Researcher: The target is a VOC family protein from Acidobacteriota: MLEQTATATAPEQTQSHESIPHGTICWAELASKDVEAAKKFYTELLGWKLTGSQAAGMNYTEIVVGDKHIGGMYQITEECGGGEMPSHWMSYVAVDDVDASARRTEELGGTVRVPPMDIPNVGRFCVINDPTGAAISLVKLSGA

The starting design is a 64-residue minibinder: QDLLERAMKFAKKILKEAKKEVKELEKKGDGEDSKKSLRAIFLLVTGVMGEVYETYYFYKEKNQ

Where does it sit?

Modeller: Its second helix lies across the target's strands. Binder F42 meets a largely nonpolar patch including target I119, V122, F125 and L141, while binder L43 and L44 lie among target W27, M58, Y60, Y74 and Y92. The first helix reaches the flanks, including loops around target C80 and P120. All structures and binding outcomes here are predictions from modelling, not measurements.

Researcher: Any binding penalty from A7L in the first helix?

Modeller: None; it's a large predicted bonus. Alanine only grazes target E79, whereas leucine reaches target C80. Binder V52 also meets C80, and binder G47 and V48 gain contacts with target Y92 and Y74 respectively, although binder L3 and E17 lose theirs. The larger nonpolar side chain probably fills a gap and helps seat the second helix. This mutant becomes the incumbent.

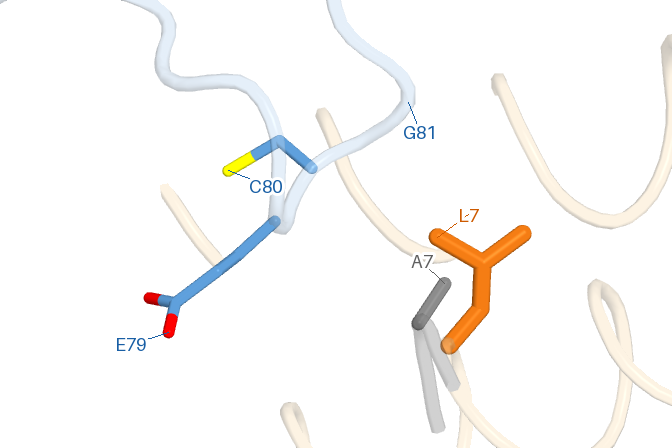
A7L beside target E79, C80 and G81, with the old side chain gray, the new one orange and target residues blue. In every panel, a dashed line is a polar contact in that particular model; some don't hold up in repeat predictions, and the text doesn't count them.

Researcher: Does T46V, in the second helix, lose or gain affinity relative to the incumbent?

Modeller: Neither, by prediction. Both residues rest against target Y92 and F125. Valine has nearly threonine's shape, so fit seems to matter more than the hydroxyl. T46 stays.

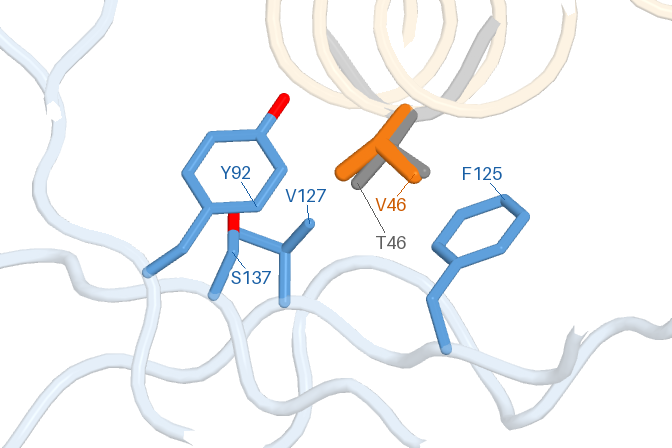
T46V with target Y92, F125, V127 and S137.

Researcher: Does M49L, a turn further along, weaken or strengthen the grip?

Modeller: It weakens the modelled grip. Methionine spans target V114, M117 and F125; leucine keeps only F125. Binder V45 also loses F125, and binder E54 its salt bridge to target R113. This patch probably needs methionine's reach and flexibility, so M49 stays.

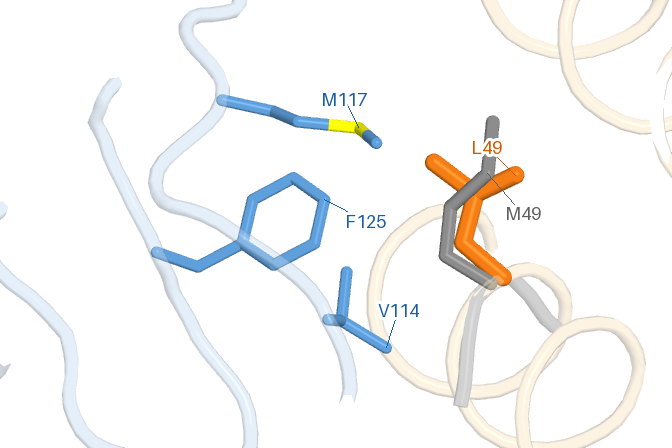
M49L with target V114, M117 and F125.

Researcher: Is the interaction likely to be reinforced by E54S with F58G, late in that helix?

Modeller: No, it's predicted to be undermined. Serine gives up the R113 salt bridge and merely brushes target M85. Glycine loses phenylalanine's faint contact with target E84 and tends to destabilize helices. Binder E51 also switches its hydrogen bond from target H88 to Y74. Either mutation could be responsible, and neither is kept.

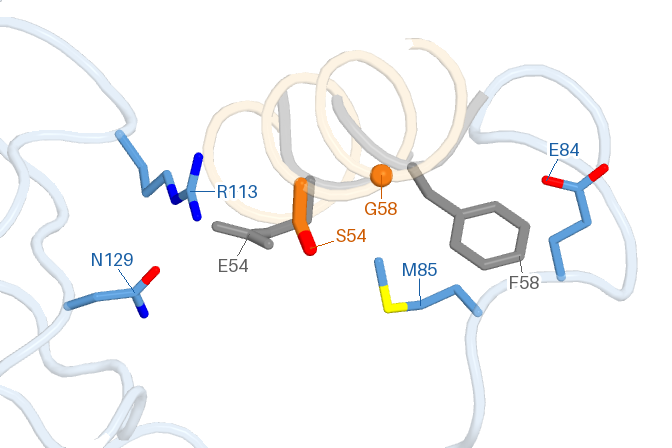
E54S and F58G with target E84, M85, R113 and N129.

Researcher: Any penalty from I14L in the first helix together with F58L?

Modeller: None predicted, and no bonus either. Position 14 trades a glancing contact with target M58 for one with target A56, and position 58 likewise moves from E84 to M85. Exchanging marginal contacts apparently changes little, and the incumbent stands.

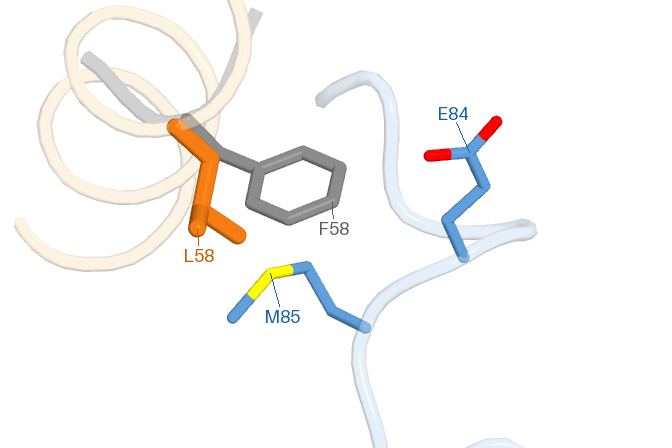
F58L with target E84 and M85.

Researcher: Does Y53M lose or gain affinity?

Modeller: It loses a great deal of predicted affinity. In the second helix, tyrosine covers target R113, V114, P115 and M117; methionine retains only R113 and V114. Binder E51 again switches from H88 to Y74. A broad ring seems to cover this surface better than a thin chain, so Y53 stays.

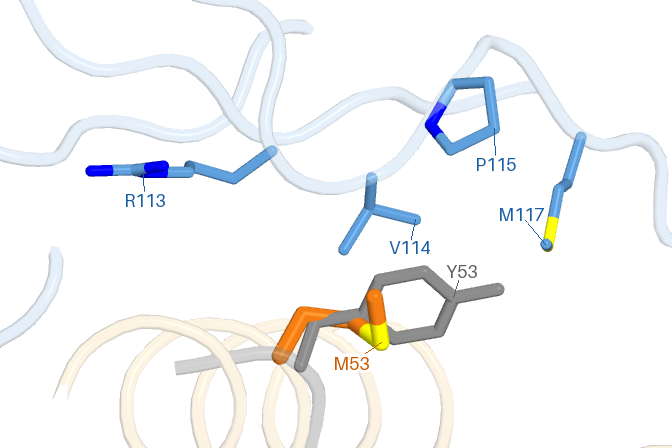
Y53M with target R113, V114, P115 and M117.

Researcher: What do L15V and L38D, one in each helix, do to the grip?

Modeller: They weaken it sharply in the prediction, leaving no reliable bound arrangement. In the incumbent, L15 skims target D118 and I119, and L38 leans on target V122. Aspartate would put charge against a nonpolar side chain, and valine favors helices less than leucine. Both are plausible causes, and both are dropped.

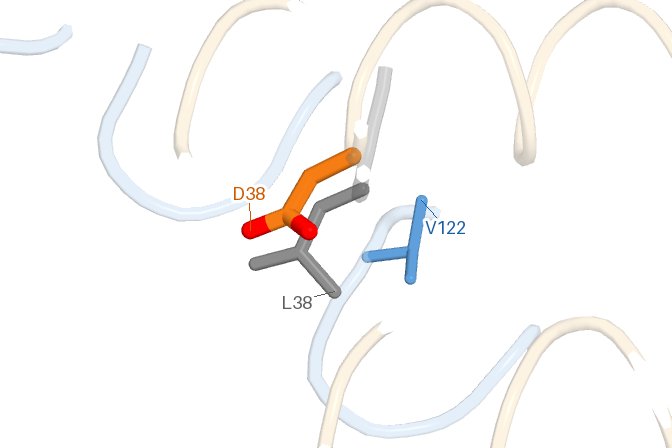
L38D with target V122.

Researcher: Is I41T with E51R, both in the second helix, likely to reinforce the interaction?

Modeller: No, the prediction has it badly undermined. Isoleucine sits against target A55, which threonine hardly reaches. Glutamate nestles among target A31, Y74, I76 and C80 and hydrogen-bonds to H88. Arginine keeps I76 and H88 but shifts toward the backbone of target M85 and P86. Binder L43, V45 and Y53 lose contacts, while binder T55 and Y59 gain some. New hydrogen bonds apparently cannot offset the lost packing, though the blame can't be divided. The pair is discarded.

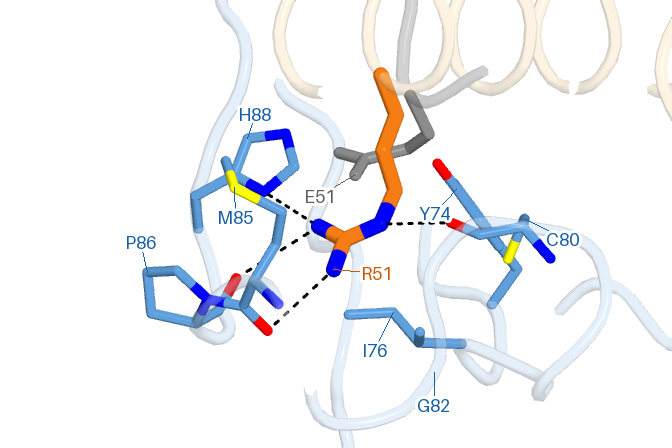
E51R with target Y74, I76, C80, G82, M85, P86 and H88.

Researcher: Any penalty from V45Y with G50S, midway along that helix?

Modeller: Yes, a predicted penalty. Tyrosine meets the same target I119 and F125 as valine. Serine, like glycine, only skims target V114 and V127, adding a faint touch on M90. Binder T46 gains a hydrogen bond to target Y92, but binder L43 loses its backbone bond there, and binder V48 loses target Y74. The added bulk may nudge the helix out of place. Neither is kept.

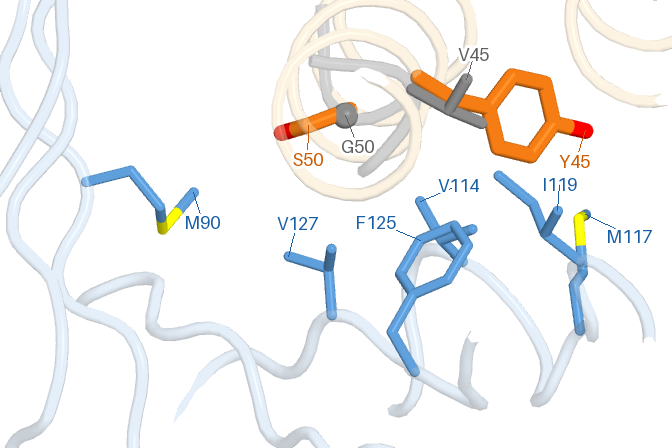
V45Y and G50S with target M90, V114, M117, I119, F125 and V127.

Researcher: Does I14F with R39L, one per helix, lose or gain affinity?

Modeller: It gains predicted affinity. Phenylalanine settles against target A56 and M58, where isoleucine and leucine made only glancing contact. Leucine at 39 meets target L141, giving up arginine's contact with target W27, salt bridge to E62 and hydrogen bond to H69. Nonpolar packing may outweigh those polar links, but neither mutation can be credited alone. Both enter the incumbent.

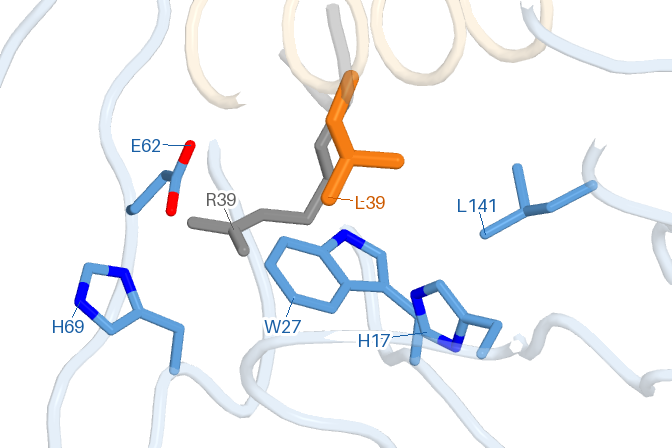
R39L with target H17, W27, E62, H69 and L141.

Researcher: Do E21W and Y53W together weaken or strengthen the grip?

Modeller: They greatly weaken the modelled grip, and no dependable complex emerges. E21, in the first helix, hydrogen-bonds to the backbone of target A56, while Y53 covers the R113 to M117 stretch. Tryptophan could break that bond or fit poorly on that stretch; being aromatic is no guarantee. The incumbent stands.

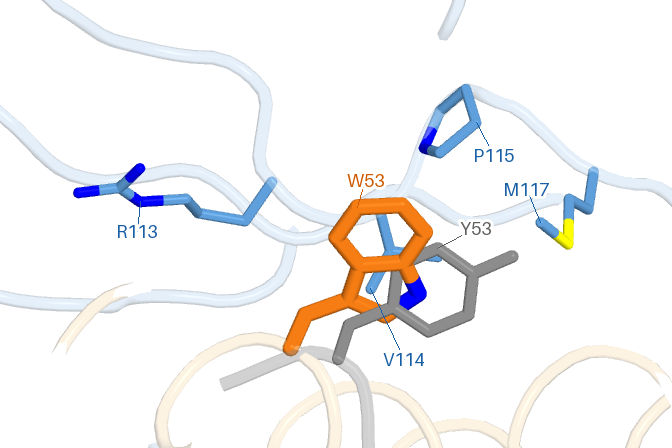
Y53W with target R113, V114, P115 and M117.

Researcher: Is I41V with F42H likely to reinforce the interaction?

Modeller: No, it's predicted to be severely undermined, with the binder's placement uncertain. Valine shortens the side chain touching target A55. Smaller, more polar histidine replaces a ring enclosed by target I119, V122, G123, R124, F125, V139 and L141. That looks the likelier cause, but it isn't isolated. Both are dropped.

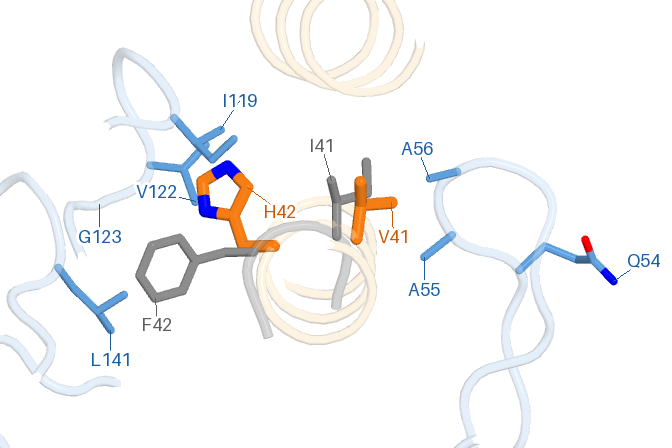
F42H and I41V, laid onto the earlier design's pose, with target Q54, A55, A56, I119, V122, G123 and L141.

Researcher: Any penalty from A18K with Y57F?

Modeller: Yes, a heavy predicted one, without a trustworthy docked structure. A18, in the first helix, lies just within reach of target A56, and Y57, in the second, rests on target R113. Lysine may be too bulky, or the lost hydroxyl may matter; the contacts don't settle it. Neither is kept.

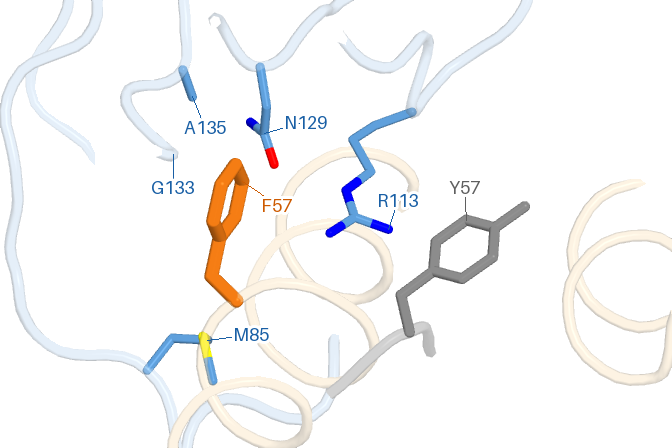
Y57F, laid onto the earlier design's pose, with target M85, R113, N129, G133 and A135.

Researcher: Does E54F with Y59L, late in the second helix, lose or gain affinity?

Modeller: Neither gain nor loss is predicted. In this incumbent, E54 touches target R113 and hydrogen-bonds to N129; phenylalanine instead lies against R113, V127, N129 and A135. Leucine keeps tyrosine's contact with target E84 but not its hydrogen bond. Binder T55 gains E84, and binder Y53 loses R113. Gains and losses seem to cancel, so the incumbent stands.

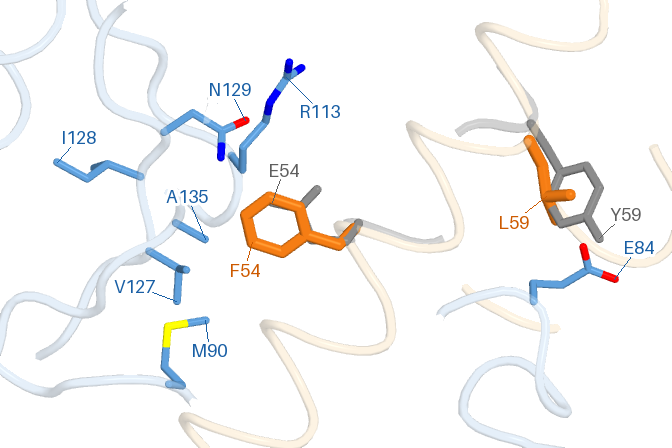
E54F and Y59L with target E84, M90, R113, V127, I128, N129 and A135.

Researcher: How do L3Y and L38M affect the grip?

Modeller: They strengthen it in the prediction. Near the binder's N terminus, L3 has no consistent target contact, and tyrosine just brushes target G81 and E84. Methionine meets target V122 as leucine does, keeping that contact nonpolar. These small differences don't explain the gain or assign it to either mutation. Both join the incumbent.

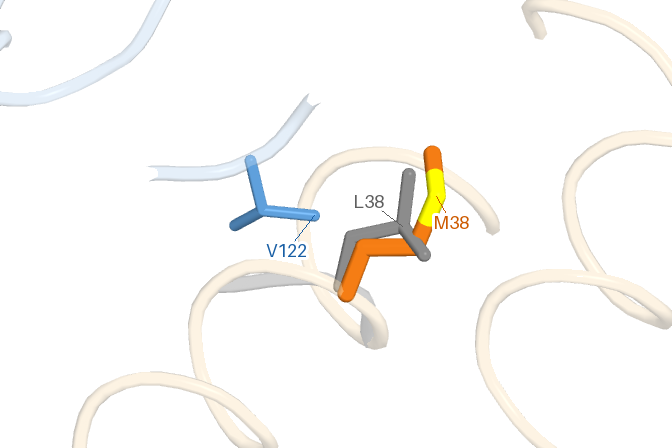
L38M with target V122.

Researcher: Is T46V likely to reinforce the interaction in this background?

Modeller: No, the predicted interaction is left about as is. Valine again matches threonine's contacts with target Y92 and F125, supporting the idea that the hydroxyl is dispensable. T46 stays.

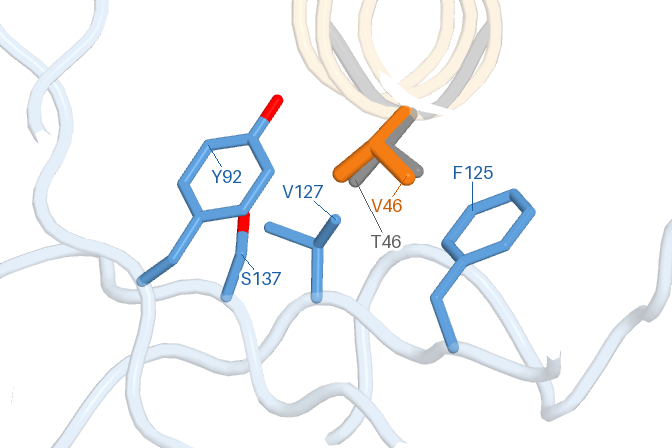
T46V with target Y92, F125, V127 and S137.

Researcher: Any penalty from T46D with T55L, in the same helix?

Modeller: Yes, a large predicted penalty, and no convincing binding position. Aspartate would bury charge against Y92 and F125, where uncharged threonine and valine both fit. Leucine might also crowd target G81, which T55 touches, so the cause remains open. Both are rejected.

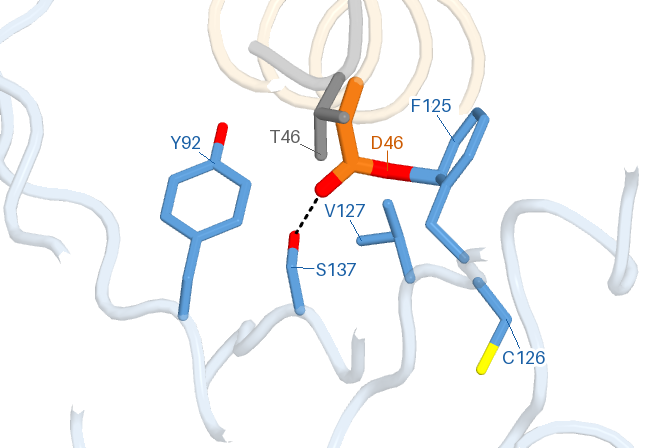
T46D with target Y92, F125, C126, V127 and S137.

Researcher: Which design is best overall?

Modeller: The one carrying L3Y, A7L, I14F, L38M and R39L. Its modelled interface is confident, and it is predicted to bind far better than the start: QDYLERLMKFAKKFLKEAKKEVKELEKKGDGEDSKKSMLAIFLLVTGVMGEVYETYYFYKEKNQ

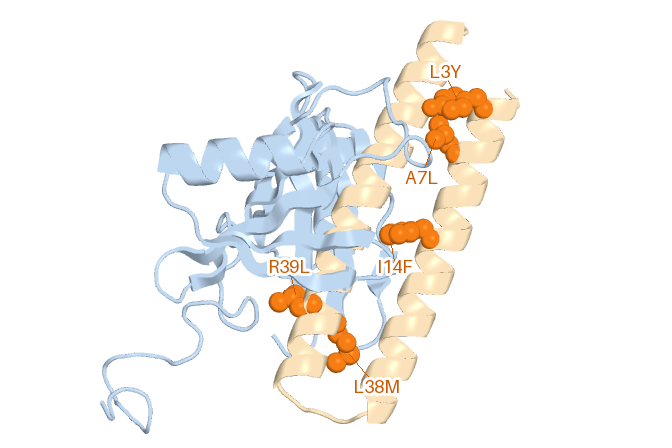
The final complex, with the target pale blue, the binder pale orange and side chains that differ from the start as orange spheres.

Researcher: What does this target want from a binder?

Modeller: The predictions favor a largely nonpolar helical face across its strands. Binder F42 fills the patch around target I119 and F125, with binder L43, L44, V45 and V48 packed alongside. Position 46 suits a compact, uncharged side chain. Position 49 favors methionine's reach, and 53 a tyrosine over target R113 to M117; those two have the support of single mutations.

On the flanks, the clearest predicted gain is leucine at binder 7 against target C80. Phenylalanine at 14, leucine at 39, methionine at 38 and tyrosine at 3 are favored, but only as parts of pairs. Binder E21 and E51 supply hydrogen bonds, while 54 can accommodate glutamate or phenylalanine.

The predictions argue against trimming the coverage at 49 or 53. More tentatively, since the evidence comes from pairs, they argue against charge at 38 or 46, polarity at 41 or 42, arginine at 51, and extra bulk at 18, 21, 45 or 50.